Interviewer: The target is a Legionella sensory histidine kinase/response regulator, or possibly one domain of it: MSYPIHILIVEDSEIAQMAIEASLAQHGCIVDVAHDAECALQKAHSHHYDVILMDINLGSGLDGFDLAAQIKSQSVLNKKTSIAAVTSHIEPEYRDKAKAVGMVGYFNKPFTHQHAEKIVGFVKNNQLVRILSHMK

The starting binder is a nanobody, numbered sequentially along its chain: QVQLQESGGGLVQAGGSLRLSCVASGRSISDDTMVWFRQAPGKERKFVAAIAILVILYAESVKGRFTISRDNAKNTVHLQMNSLKPEDTAVYYCHSEDRARYDEYWGKGTQVTVSS

In silico complex, binder last:
Amino acid sequence: MSYPIHILIVEDSEIAQMAIEASLAQHGCIVDVAHDAECALQKAHSHHYDVILMDINLGSGLDGFDLAAQIKSQSVLNKKTSIAAVTSHIEPEYRDKAKAVGMVGYFNKPFTHQHAEKIVGFVKNNQLVRILSHMK
Amino acid sequence: QVQLQESGGGLVQAGGSLRLSCVASGRSISDDTMVWFRQAPGKERKFVAAIAILVILYAESVKGRFTISRDNAKNTVHLQMNSLKPEDTAVYYCHSEDRARYDEYWGKGTQVTVSS
Repeated sequence: MSYPIHILIVEDSEIAQMAIEASLAQHGCIVDVAHDAECALQKAHSHHYDVILMDINLGSGLDGFDLAAQIKSQSVLNKKTSIAAVTSHIEPEYRDKAKAVGMVGYFNKPFTHQHAEKIVGFVKNNQLVRILSHMK
Repeated sequence: QVQLQESGGGLVQAGGSLRLSCVASGRSISDDTMVWFRQAPGKERKFVAAIAILVILYAESVKGRFTISRDNAKNTVHLQMNSLKPEDTAVYYCHSEDRARYDEYWGKGTQVTVSS
């Protein structure tokens, strides 16, 4: 029995949470959900995730870019974890900011099964890179 | 304290088979990247096979002959070596890499000797 991919979704909308979770579950992922930044930080301090999916708007003053930076700086378990944006924002400057803070993907809502496939692909590619770093 | 212990090495005639095991203690390796390396006398350590959650990869020289597998219930990784050749003679090392921190652990190795 293989070990499943663990994904954290940071999303304050229950309907969006359910849609993203359902799509990822179809790809065999185990999903944790954080509805705000405090919950996300607590989960990231307690568990390792293969990918974190981050809504940019979290309903408070802390946006998803700030939260991503905070996870990378404060979480021993997730400082190397890939973070991707899942958001309704289509403005080019949001994509640029995501790239600048080192996010590996930017996905506009609604979240699709093609998005889920690409997220699983990020995990596979990272594993390949780690293995190849050991080949000589 | 984390320890990796290899077993299953030995002397075998060309064309034979051996099954190596690497048992971990002190932590779970169920989601680690696990790698087998080998080192012949006077040569550099070389990659043999790796298993991660989504990826299995083999060196070209062993592809089709060796199979890496994982038994998470026993916290163990195996290397099934079939159709062994004299050039497979080496000390085989188990290596683990933690996925969160990339901490690395090594076993002490097990000798495999393939005679003509």

Where do they meet?

Designer: The binder's CDR2 and nearby framework cover a target helix running through V123, K124, Q127, R130, I131 and H134, with CDR2 also reaching the target's Y3 and I5. CDR3 faces R130 and the target's loop residues H48, D50, V76, L77 and K80. All structures and effects here come from computation, not experiment. Each round is compared with the template, the best design so far.

Interviewer: The first round is Y102R, in CDR3, where the tyrosine rests against the target's K80 and R130. Would it impair recognition?

Designer: Yes, recognition is predicted to suffer. The arginine still touches R130, but brings a positive charge close to both basic residues, so repulsion is the likely cause.

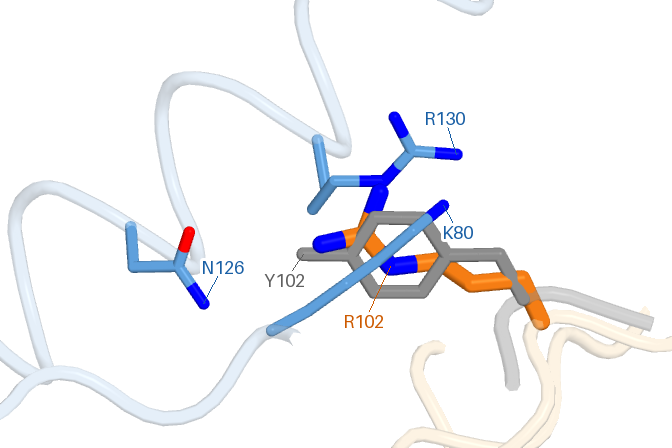
Y102R near the target's K80 and R130, with the old side chain gray, the new one orange and target residues blue. Only one of the repeated predictions is pictured each time, with dashes for its possible hydrogen bonds; some don't hold up in repeat predictions, and the text doesn't count them.

Interviewer: R101G/Y102R also replaces the neighboring arginine, which touches the target's V76. Is binding preserved?

Designer: No, predicted binding is reduced. G101 only grazes K80 and R130, while R102 takes over V76. The binder's R99 gains contacts, but D31, V55 and H95 lose some. The interface seems to rearrange, and neither substitution can be blamed separately.

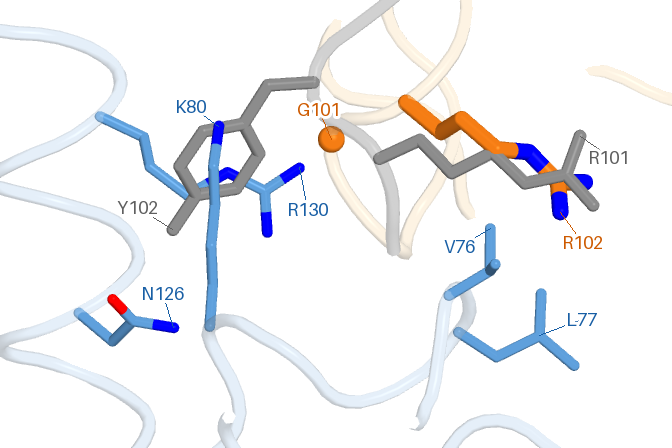
R101G/Y102R with the target's V76, L77, K80 and R130.

Interviewer: In CDR2, I53 lies against the target's Y3. Does I53H strengthen binding?

Designer: No, modelled binding gets much weaker. The histidine keeps that contact and hydrogen-bonds to Y3's backbone, while its own backbone bonds to Q127. However, the binder's V55 loses its hold on Q127, and T33 leaves I131. The polar ring may fit poorly, though the contacts don't explain so large a drop.

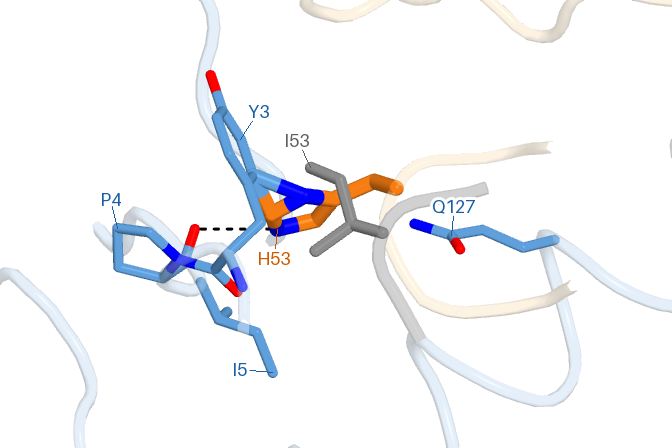
I53H beside the target's Y3, I5 and Q127.

Interviewer: I53P/L54M changes that isoleucine and the next leucine, which touches the target's I5, V123, K124 and Q127 and bonds to Q127 through its backbone. Is binding lost?

Designer: No, the prediction is a gain, and this becomes the template. P53 touches both Y3 and Q127. M54 trades V123 for Y3 and keeps the backbone bond. Elsewhere, the binder's V35 replaces F37 against H134 and L57 reaches M135, although V55's bond to Q127 goes. Proline may steady the loop while flexible methionine adapts to the surface, but the credit belongs to the pair.

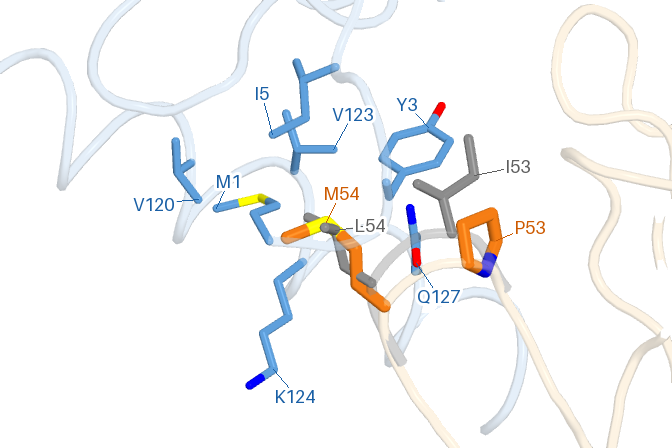
I53P/L54M among the target's Y3, I5, V123, K124 and Q127.

Interviewer: R99, in CDR3, now forms a salt bridge with the target's D50, hydrogen-bonds to Y3 and touches H48. Suppose I say R99T would impair recognition. True?

Designer: True, and the predicted damage is large. The variant has no reliable modelled placement on the target. Threonine is short and neutral, so losing the salt bridge is a plausible cause.

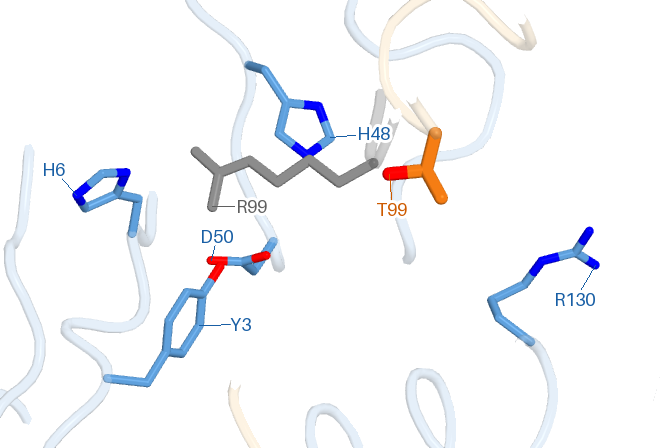
R99T laid onto the template's pose, near the target's Y3, H48 and D50.

Interviewer: H95, also in CDR3, sits against the target's H134. Does binding survive H95N?

Designer: Yes, it's essentially preserved in the prediction, and the template stays. Asparagine hardly reaches H134, but the binder's framework residues F37 and F47 now meet it, which may compensate.

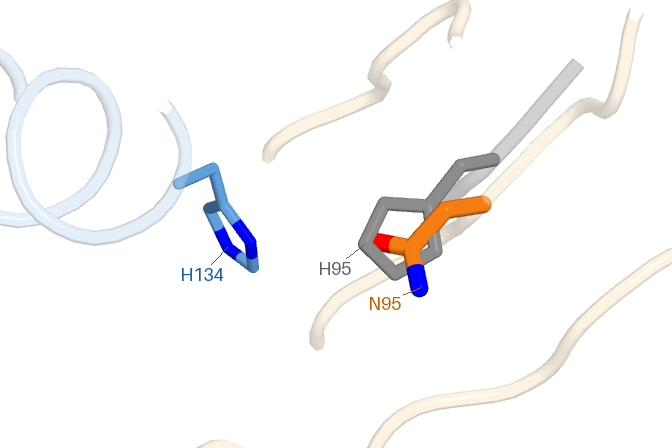
H95N next to the target's H134.

Interviewer: A50Y/Y102A alters a CDR2 alanine touching the target's I131, along with the tyrosine against K80 and R130. Does it strengthen binding?

Designer: No, binding is expected to be far weaker, and no dependable complex emerges. The added ring could crowd I131, or the removed ring could cost useful contact. This round can't separate the two.

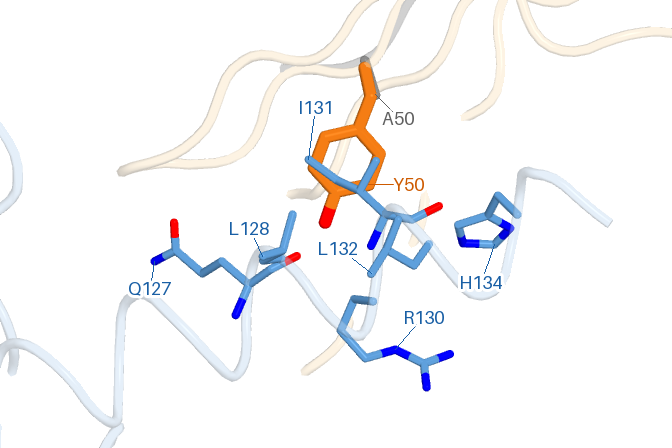
The A50Y substitution of A50Y/Y102A, laid onto the template's pose near the target's Q127, I131 and H134.

Interviewer: Y102W offers the target's K80 and R130 a larger ring than tyrosine's. Is binding lost?

Designer: Yes, computed binding declines sharply. Tryptophan touches the same residues, and the binder even adds contacts with H134 and V123 elsewhere, so the contacts don't account for it. Tyrosine's size or hydroxyl may suit this basic patch better.

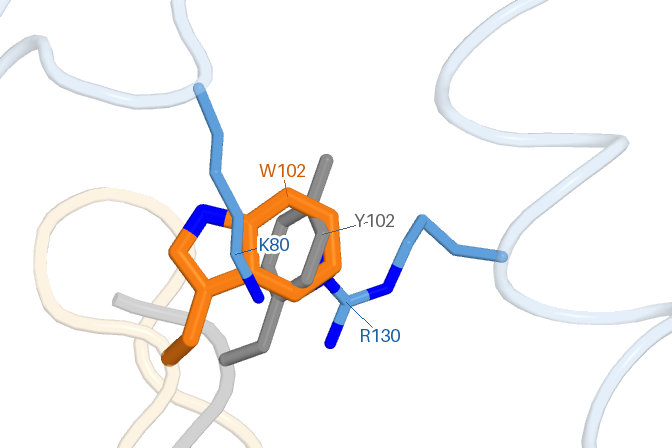
Y102W against the target's K80 and R130.

Interviewer: A100, in CDR3, touches the target's H48. Would A100R impair recognition?

Designer: It would, according to the prediction. Arginine still meets H48 but finds no new partner, and the binder's F37 regains H134. The cause is unclear, though confining a long, charged side chain may cost more than it returns.

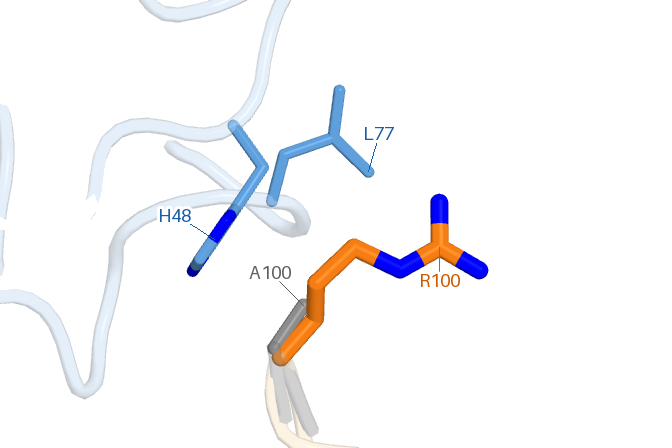
A100R near the target's H48 and L77.

Interviewer: Now take A50Y alone, replacing the alanine against the target's I131. Is binding preserved?

Designer: No, predicted binding is greatly reduced, again without a trustworthy placement. There is probably too little room against the helix for a ring. This substitution could explain the A50Y/Y102A result by itself, so the effect of Y102A remains unknown.

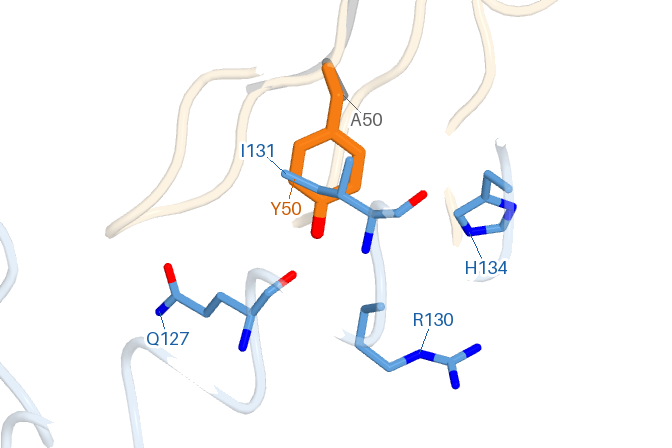
A50Y laid onto the template's pose, facing the target's Q127, R130, I131 and H134.

Interviewer: Back in CDR2, M54 touches the target's Y3, I5, K124 and Q127, with a backbone bond to Q127. Does M54Q strengthen binding?

Designer: Yes, it strengthens predicted binding, and the new template carries P53 and Q54. Glutamine keeps the backbone bond and the contacts with I5 and K124, while its side chain hydrogen-bonds to Y3's backbone and to Q127. The binder's S30 also meets Y3, and F37 meets H134. Glutamine has about methionine's reach, and its amide probably satisfies polar groups that methionine could only lean on.

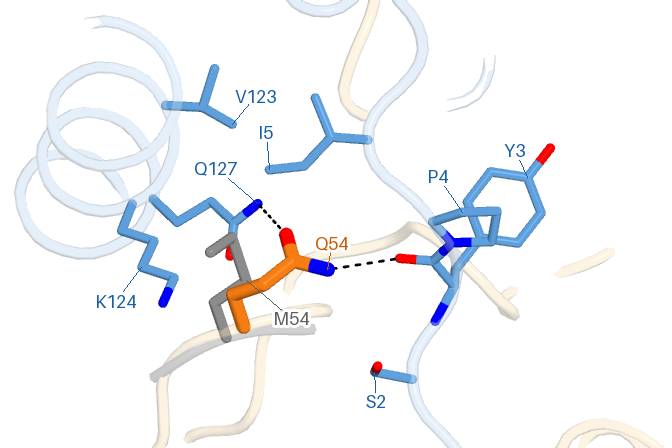
M54Q among the target's Y3, I5, K124 and Q127.

Interviewer: S30G/L57N replaces that CDR1 serine on the target's Y3 and the CDR2 leucine on I131 and M135. Is binding lost?

Designer: Yes, the expected decline is steep, and the binder can't be placed with confidence. Asparagine is a poor chemical match for that hydrophobic patch, and glycine may loosen CDR1. Either or both could be responsible.

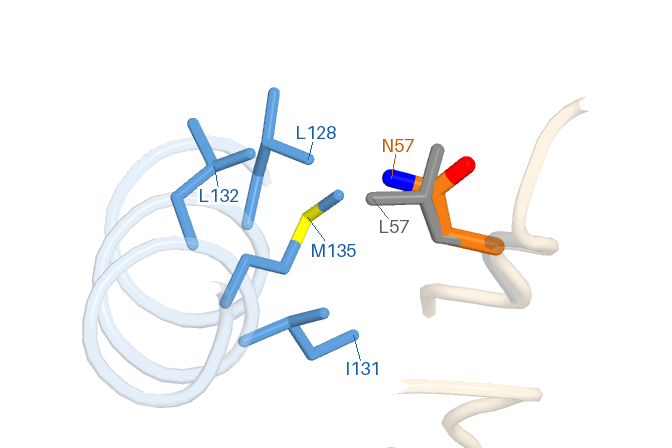
The L57N substitution of S30G/L57N, laid onto the template's pose near the target's L128, I131 and M135.

Interviewer: Q54 links the target's Y3 backbone and Q127 through hydrogen bonds. Q54F would impair recognition: true or not?

Designer: True, and by a wide predicted margin. Phenylalanine spreads over Y3, P4, I5, V123, K124 and Q127 and keeps the backbone bond, but the side-chain hydrogen bonds vanish. The binder's V55 also leaves K124, and H95 leaves H134. The bulky ring may shift the binder, so touching more residues needn't mean a better fit.

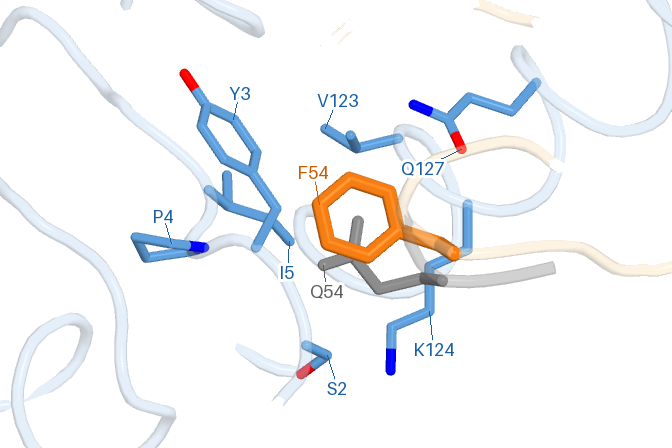
Q54F with the target's Y3, P4, I5, V123, K124 and Q127.

Interviewer: R99 still has its salt bridge with the target's D50. Is binding preserved in the R99E variant?

Designer: No, it's heavily reduced in the model, which yields no credible binding arrangement. Glutamate would put a negative charge near D50. Since neutral threonine also fares badly, losing arginine's charge and reach may be enough, even without repulsion.

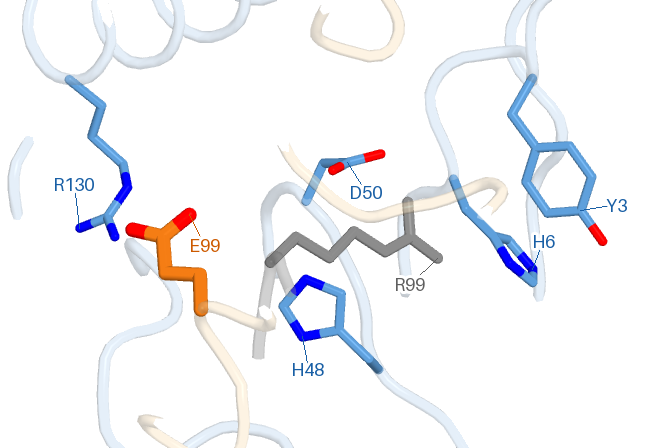
R99E near the target's Y3, H48 and D50.

Interviewer: Q54G/L57V removes the side chain bonded to the target's Y3 and Q127, and shortens the leucine on I131 and M135. Does binding strengthen?

Designer: No, it's predicted to be much weaker, with the binder's position left uncertain. Glycine can't make the amide's bonds, and valine may fall short of the hydrophobic patch. Their separate effects are unknown.

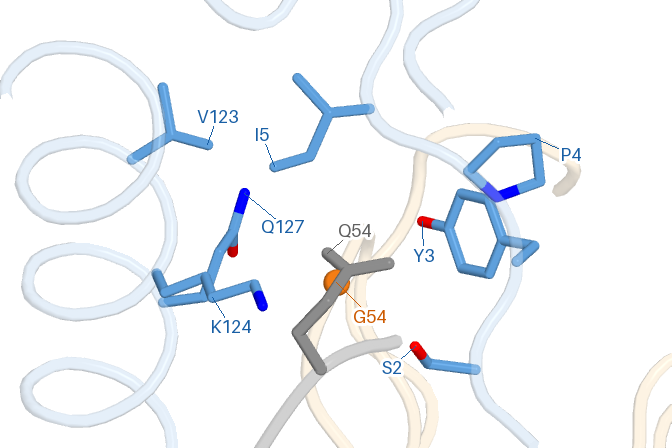
The Q54G substitution of Q54G/L57V, near the target's Y3, I5, K124 and Q127.

Interviewer: R101, in CDR3, rests on the target's V76. Is binding lost with R101V?

Designer: Yes, predicted binding declines. Valine still touches V76, so the contacts offer no clear explanation. Arginine's length, or its effect on the loop's shape, may matter.

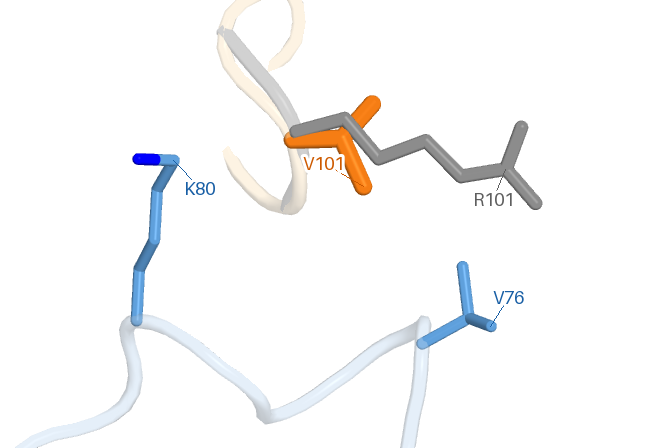
R101V near the target's V76 and K80.

Interviewer: Which design comes out best overall?

Designer: The one carrying I53P/L54Q relative to the start. Its predicted binding is far better, and its interface is modelled with confidence: QVQLQESGGGLVQAGGSLRLSCVASGRSISDDTMVWFRQAPGKERKFVAAIAPQVILYAESVKGRFTISRDNAKNTVHLQMNSLKPEDTAVYYCHSEDRARYDEYWGKGTQVTVSS

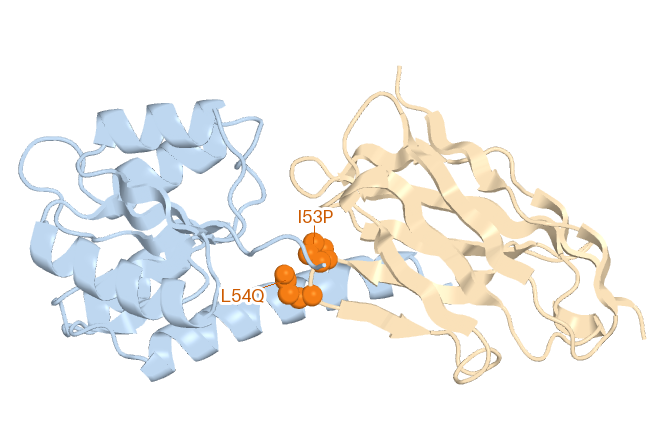
The whole final complex, with the target pale blue, the binder pale orange and the side chains that differ from the start as orange spheres.

Interviewer: So what does this target want from a binder?

Designer: In CDR2, the predictions favor glutamine at 54, a slender polar side chain bridging the target's Y3 backbone and Q127. Beside it they favor P53, though proline is never assessed alone. Position 50 does best staying small against I131. The binder's F47, V55 and L57 provide hydrophobic cover for the helix around I131, although the evidence for keeping L57 comes only from paired substitutions.

In CDR3, they favor arginine at 99 to pair with the target's D50, and tyrosine at 102 against K80 and R130. A100 and R101 beat the alternatives tried, while position 95 tolerates asparagine. E97 pairs with the target's R130 and H134, but its importance is untested.

They argue against bulky rings at 50 and 54, histidine at 53, a neutral or acidic replacement for R99, and either tryptophan or a positive charge at 102.